# Reshaping a nanobody's interface with a bacterial MPN domain protein

The target is a bacterial MPN domain-containing protein, and the starting design is a nanobody (VHH) of 113 residues.

Target: MLSLERRYVDEVIAHAREDAPNECCGIIAGRDGRPTQLYRAVNAEASPYRYNVDPKDLLRIYRDLDNHGWDVLAIYHSHTHTEAYPSPTDVSLAAWPEAYYLIVSLADEAKPVLRAFRIQDGRVTEHELQVVDDAGAHLDAAR

Starting design: DVQLQASGGGSVQAGGSLRLSCVASQNILRFFELGWYRQVPGSQRERVALIVKEYTLYAGSVEGRFTISRDNAKNSIYLQMNNLKPEDSAVYYCRALGKNDYWGQGTQVTVSS

Numbering runs sequentially along each chain rather than following an antibody scheme. Target residues are always labelled as such, and all others belong to the binder. Every structure and every effect on binding here is a computer prediction, not a measurement.

The nanobody starts out lying along a target helix. F32 in CDR1 rests against target P55 and L58. CDR2 supplies much of the remaining contact: L50 meets target L59 and Y62, V52 and K53 meet target P55, Y55 lies against target K56, and L57 reaches target L59 and R63. Framework residue R47 leans on target Y62 and forms a salt bridge with target D66. Beyond the helix, L97 in CDR3 touches target A95 in a nearby loop.

Each trial is made on, and compared with, the working design, meaning the best one so far.

## The helix face

Trial 1 makes F32->Y + L50->D + L57->Y + R95->Q, across all three CDRs, and predicted affinity falls sharply. The variant has no reliable docked position. The first three swaps all add polar groups where nonpolar side chains met the helix. Burying aspartate against target L59 and Y62 is plausibly costly, but its share cannot be separated from the rest.

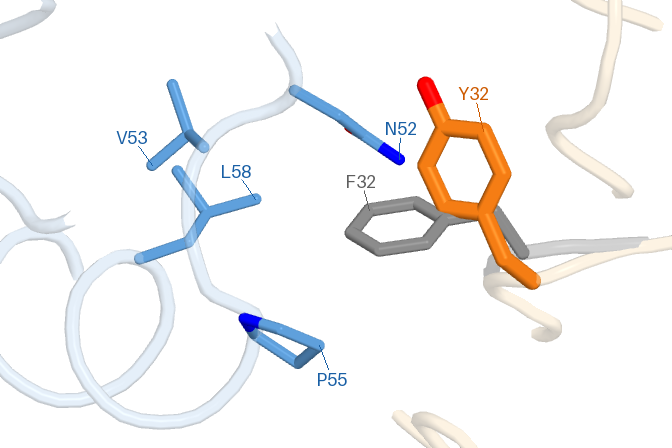
F32->Y laid onto the earlier pose near target P55 and L58, with the old side chain gray, the new one orange and target residues blue. Only one of the repeated predictions is pictured each time, with dashes for its possible hydrogen bonds; a bond that most other predictions lack is treated as absent in the text.

Trial 2 combines E33->K in CDR1 with Y55->R + T56->Y + L57->Q in CDR2. It is predicted to bind worse, and its placement is uncertain. Arginine at 55 would bring positive charge beside target K56, while glutamine at 57 gives up a hydrophobic partner for target L59. Either could contribute.

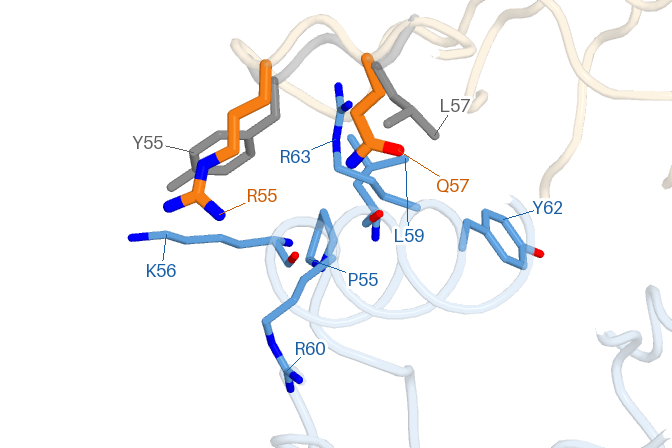
L57->Q and Y55->R laid onto the earlier pose near target K56, L59 and R63.

## CDR3 and the neighbouring target loops

Trial 3 tries N100->S alone in CDR3, which is predicted to be harmless but no help. Neither small polar side chain keeps a lasting contact with the target. The starting design remains the working design.

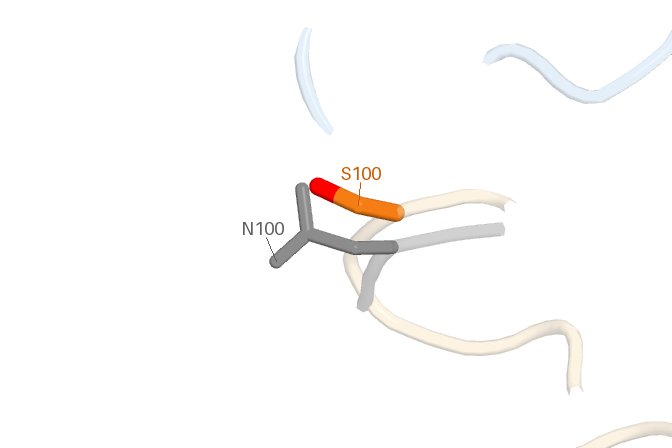
N100->S, with no target residue close enough to be drawn.

In trial 4, E33->Q in CDR1 joins L97->M + N100->S + D101->S in CDR3, and the result is predicted to bind better. E33 only grazed target Y62, whereas Q33 lies against it and forms a hydrogen bond. M97 settles on target W96 and P97, where leucine met target A95. S101 hydrogen-bonds to target E98, and F32 gains contact with target A95 and W96.

Removing two negative charges may ease the approach to acidic target E98, and flexible methionine suits a surface of rings, though this trial credits no single swap. All four are carried into the new working design.

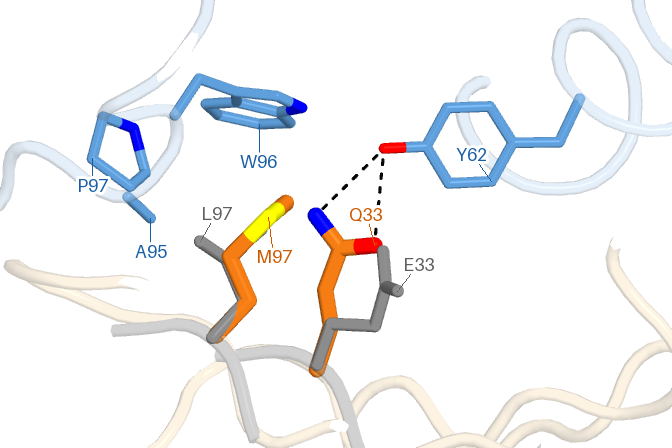
L97->M and E33->Q near target Y62, W96 and P97, with the old binder laid onto the new pose.

Trial 5 pairs L57->W in CDR2 with R95->D + K99->N + S101->K in CDR3, for a large predicted loss. No dependable pose emerges. In the working design, R95 forms a salt bridge with target E98, and aspartate would turn that attraction into repulsion. The serine that bonds to target E98 also goes, and tryptophan may crowd the helix.

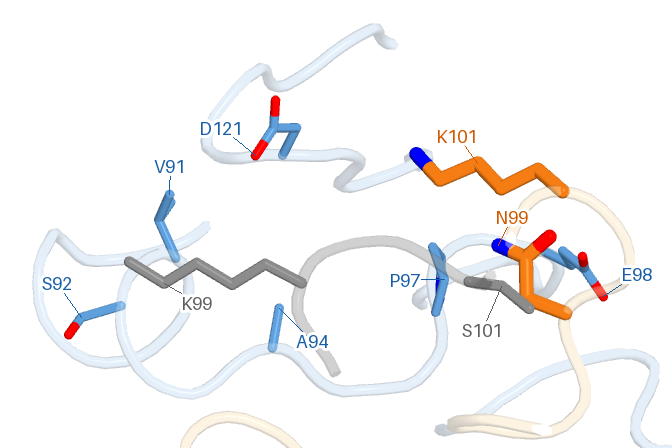
K99->N and S101->K laid onto the earlier pose near target S92, E98 and D121.

Trial 6, Q33->R + L50->F + T56->V + G98->H, touches every CDR and is predicted to bind much worse. R33 keeps the hydrogen bond to target Y62, adds one to the backbone of target A95 and reaches target W96. The other swaps leave their contacts much as they were. However, F32 loses target L58, A95 and W96, suggesting that added bulk dislodges it. New hydrogen bonds do not guarantee a better interface.

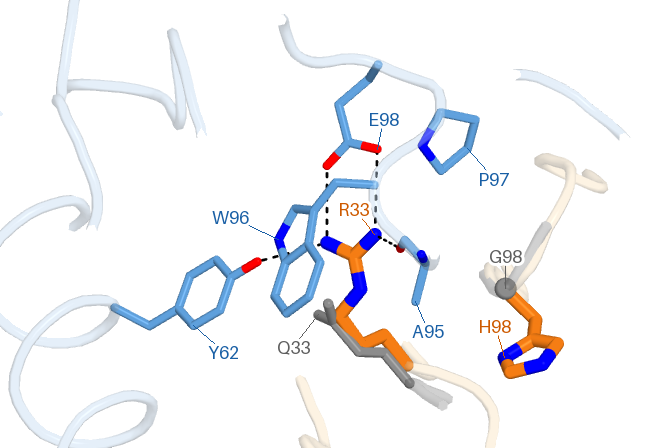
Q33->R and G98->H near target Y62, A95 and W96.

Trial 7 makes only G98->S in CDR3, and predicted affinity drops steeply. Serine skims the target loop from A94 to P97 just as glycine did. Next door, K99 loses its backbone-to-backbone hydrogen bond with target D121, while S100 gains a bond to that residue. Glycine can adopt backbone angles that other residues resist, so CDR3 may depend on it for its shape.

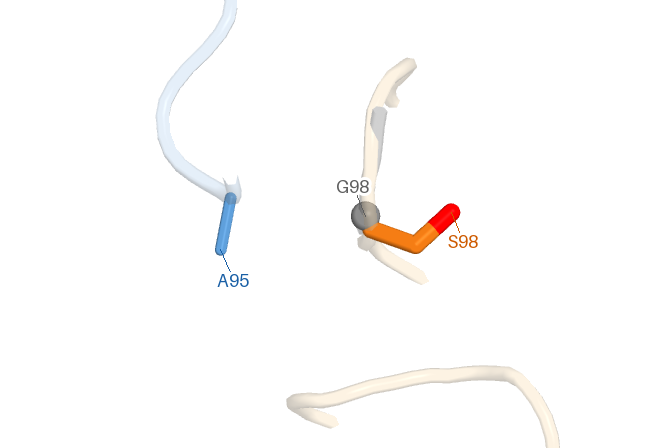
G98->S beside target A95.

Trial 8 brings Y55->T in CDR2 together with R95->Y + M97->Y + K99->N in CDR3. The set is predicted to be very harmful, and the binder cannot be placed with confidence. It removes the charge facing target E98, shortens the side chain along target P55, K56 and L59, and puts a stiff ring where methionine fitted against target W96 and P97. Their separate costs are unknown.

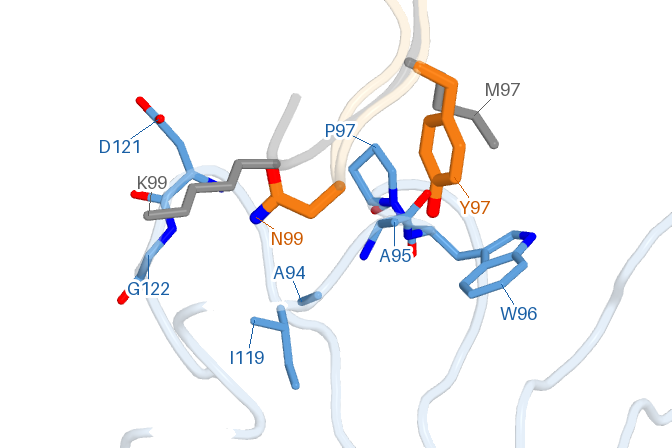
K99->N and M97->Y laid onto the earlier pose near target W96, P97 and D121.

Trial 9 reverses one earlier CDR3 swap with M97->L, and predicted affinity falls. Leucine still touches target P97 but no longer target W96. This isolates a contribution from M97, probably because its longer, unbranched chain can reach both rings, with a polarizable sulfur that suits tryptophan.

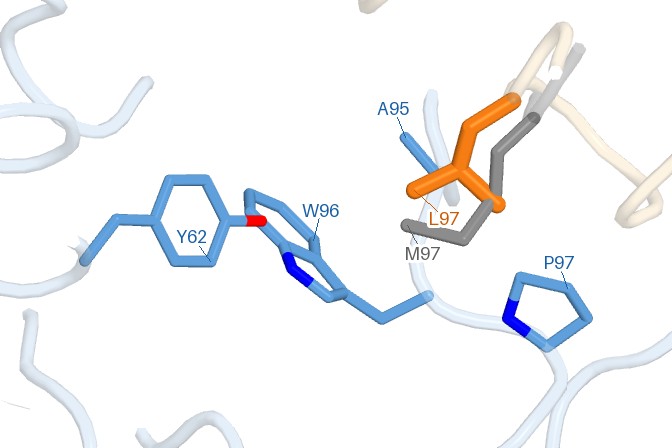
M97->L near target W96 and P97.

With F32->M in CDR1 and R95->S + G98->D + K99->P in CDR3, trial 10 gives a large predicted loss. The docking is too uncertain to show new contacts. The swaps remove the ring between target L58 and W96, the partner for target E98 and the glycine. Proline also lacks the amide hydrogen that a backbone bond to target D121 may need.

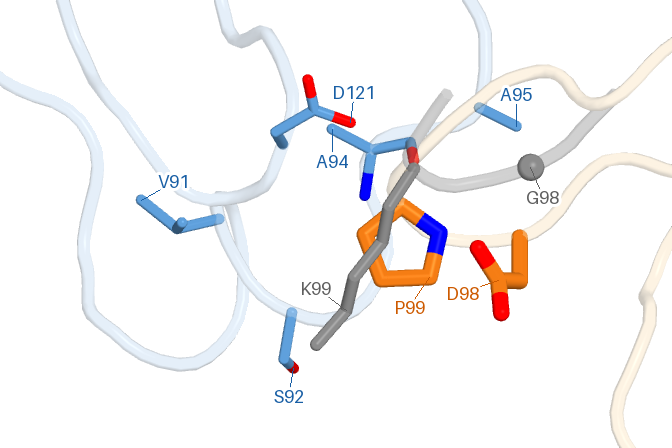
K99->P and G98->D near target A94, A95 and D121.

Trial 11 makes K53->R + L57->I in CDR2 and R95->Y + G98->H in CDR3, and is predicted to bind far worse. There is no trustworthy pose. The CDR2 swaps are chemically conservative, although isoleucine branches differently against target L59, Y62 and R63. Losing G98 and the salt bridge to target E98 seems the likelier cause.

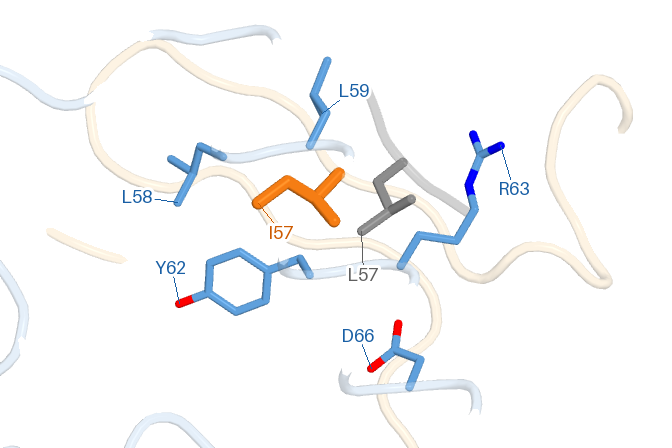
L57->I near target L59, Y62 and R63.

Trial 12 returns to CDR3 with G98->Y alone, which is predicted to be strongly harmful. The ring only brushes target S92 and A94, and K99 picks up a backbone hydrogen bond to target A94. These contacts do not explain so large a loss. Since small serine and large tyrosine both fare badly, the loop probably needs glycine's freedom or its lack of a side chain.

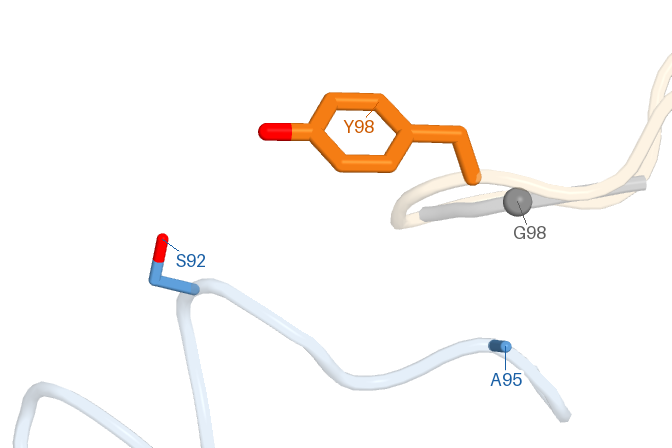
G98->Y near target S92 and A95.

## Where the CDRs meet the helix

Trial 13 spreads F32->L + K53->P + L57->R + S100->D over the three CDRs, and predicted affinity falls a long way. The binder's position is left unresolved. Leucine offers less surface than phenylalanine to target L58, A95 and W96, and proline may distort CDR2 beside target P55. The new charges could also be repelled, R57 by target R63 and D100 by target D121.

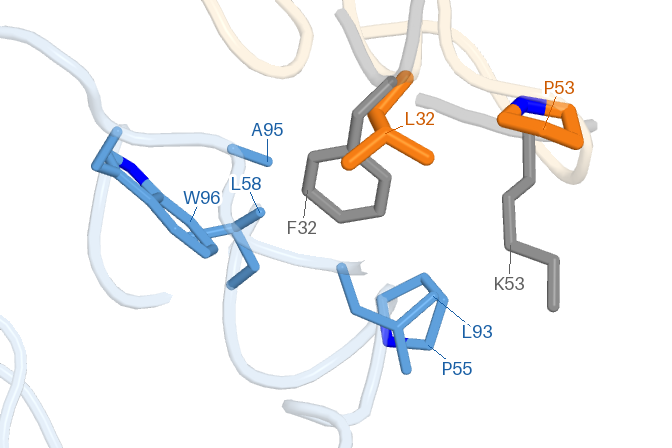
F32->L and K53->P laid onto the earlier pose near target P55, L58 and W96.

Trial 14, Q33->P + Y58->L + K99->G + S100->G, again involves each CDR and yields a predicted loss. The binder shifts on the target. P33 still touches target Y62 but cannot hydrogen-bond to it, position 58 loses its backbone bond to target R63, and position 99 lets go of target D121. L50 and M97 find new helix contacts while R47, Y55 and L57 give some up. Extra glycines may leave CDR3 too loose.

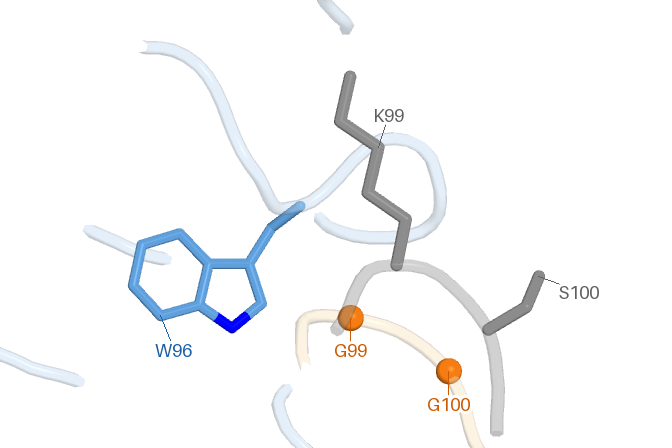
K99->G and S100->G near target W96, with the old binder laid onto the new pose.

Trial 15 makes the single CDR2 swap Y55->E, and predicted affinity rises. Glutamate lies along target P55, K56 and L59, as tyrosine did, while R47 loses some contact with target D66. The contacts alone do not account for the gain. A negative charge may suit the neighbourhood of target K56, though no salt bridge appears. E55 joins the working design.

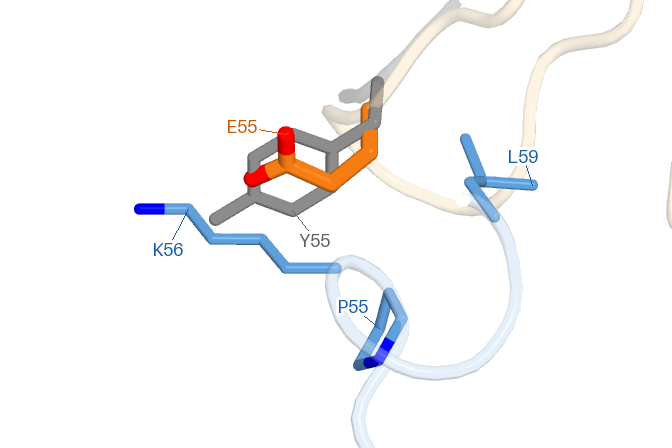
Y55->E near target P55, K56 and L59.

## Around target E98 and D121

Trial 16 makes R30->I in CDR1, E54->D in CDR2 and R95->K + K99->R in CDR3, and the combination is predicted to be helpful. Positions 30 and 54 have no persistent target contact before or after. K95 preserves the salt bridge to target E98, and S101 sits more closely against that residue. R99 keeps the backbone bond to target D121 and adds side-chain contact and a salt bridge. Arginine's broad charged tip pairs well with a carboxylate, making R99 the likeliest contributor, though it is not tested alone. All four swaps enter the working design.

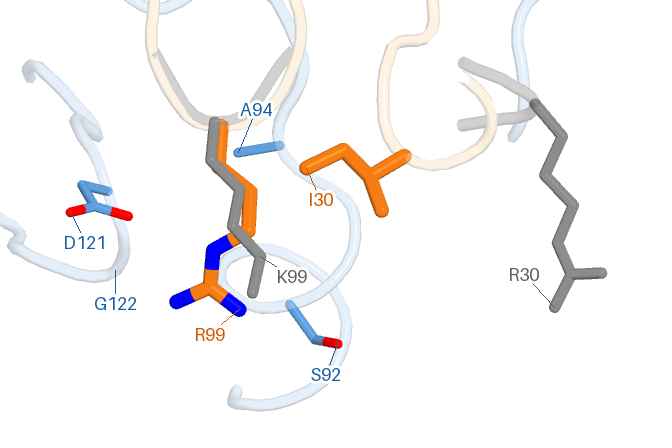
K99->R and R30->I, with target S92, A94, D121 and G122 drawn.

Trial 17 combines L57->F + Y58->R in CDR2 with G98->L + R99->P in CDR3, and is predicted to bind much worse. No convincing pose results. Proline removes the side chain paired with target D121, and leucine displaces the sensitive glycine. Added bulk and positive charge near target R63 may contribute too.

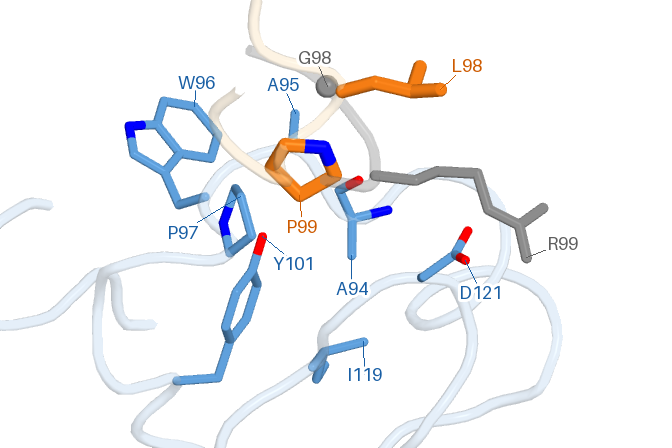
R99->P and G98->L laid onto the earlier pose near target A95, W96 and D121.

## The interface as a whole

The best design overall comes from trial 16. It has a confidently modelled interface and is predicted to bind far better than the start. It carries R30->I + E33->Q + E54->D + Y55->E + R95->K + L97->M + K99->R + N100->S + D101->S.

Final design: DVQLQASGGGSVQAGGSLRLSCVASQNILIFFQLGWYRQVPGSQRERVALIVKDETLYAGSVEGRFTISRDNAKNSIYLQMNNLKPEDSAVYYCKAMGRSSYWGQGTQVTVSS

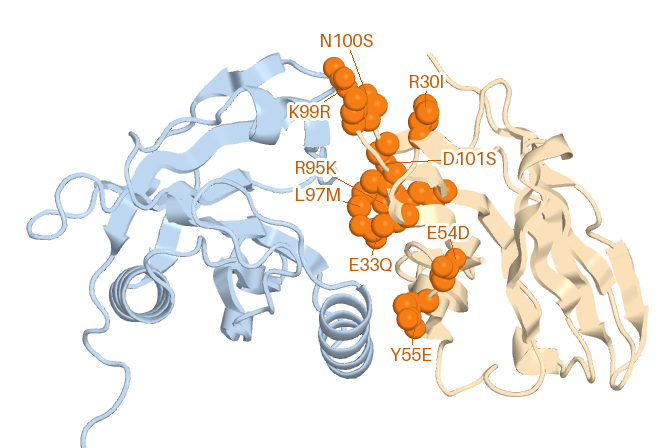
The whole final complex, with the target pale blue, the binder pale orange and side chains that differ from the start as orange spheres.

Along the target helix, the predictions favor a nonpolar core with polar edges. L50, V52 and L57 cover target L58, L59 and Y62, while aromatic F32 spans target L58 and the loop at target W96. Q33 hydrogen-bonds to target Y62, and glutamate is preferred to tyrosine at 55, beside target K56. Framework residues R47 and E63 pair with target D66 and R63, respectively.

At the target loops, the predictions favor methionine at 97 for target W96 and P97, glycine at 98, and partners for the acidic residues: a positive charge at 95 and serine at 101 for target E98, and arginine at 99 for target D121.

The clearest things to avoid are replacing G98 and returning M97 to leucine. Evidence from combined swaps, which is less certain, also argues against charged or bulkier residues in the leucine core, losing the ring at 32 or the charge at 95, and proline at 99.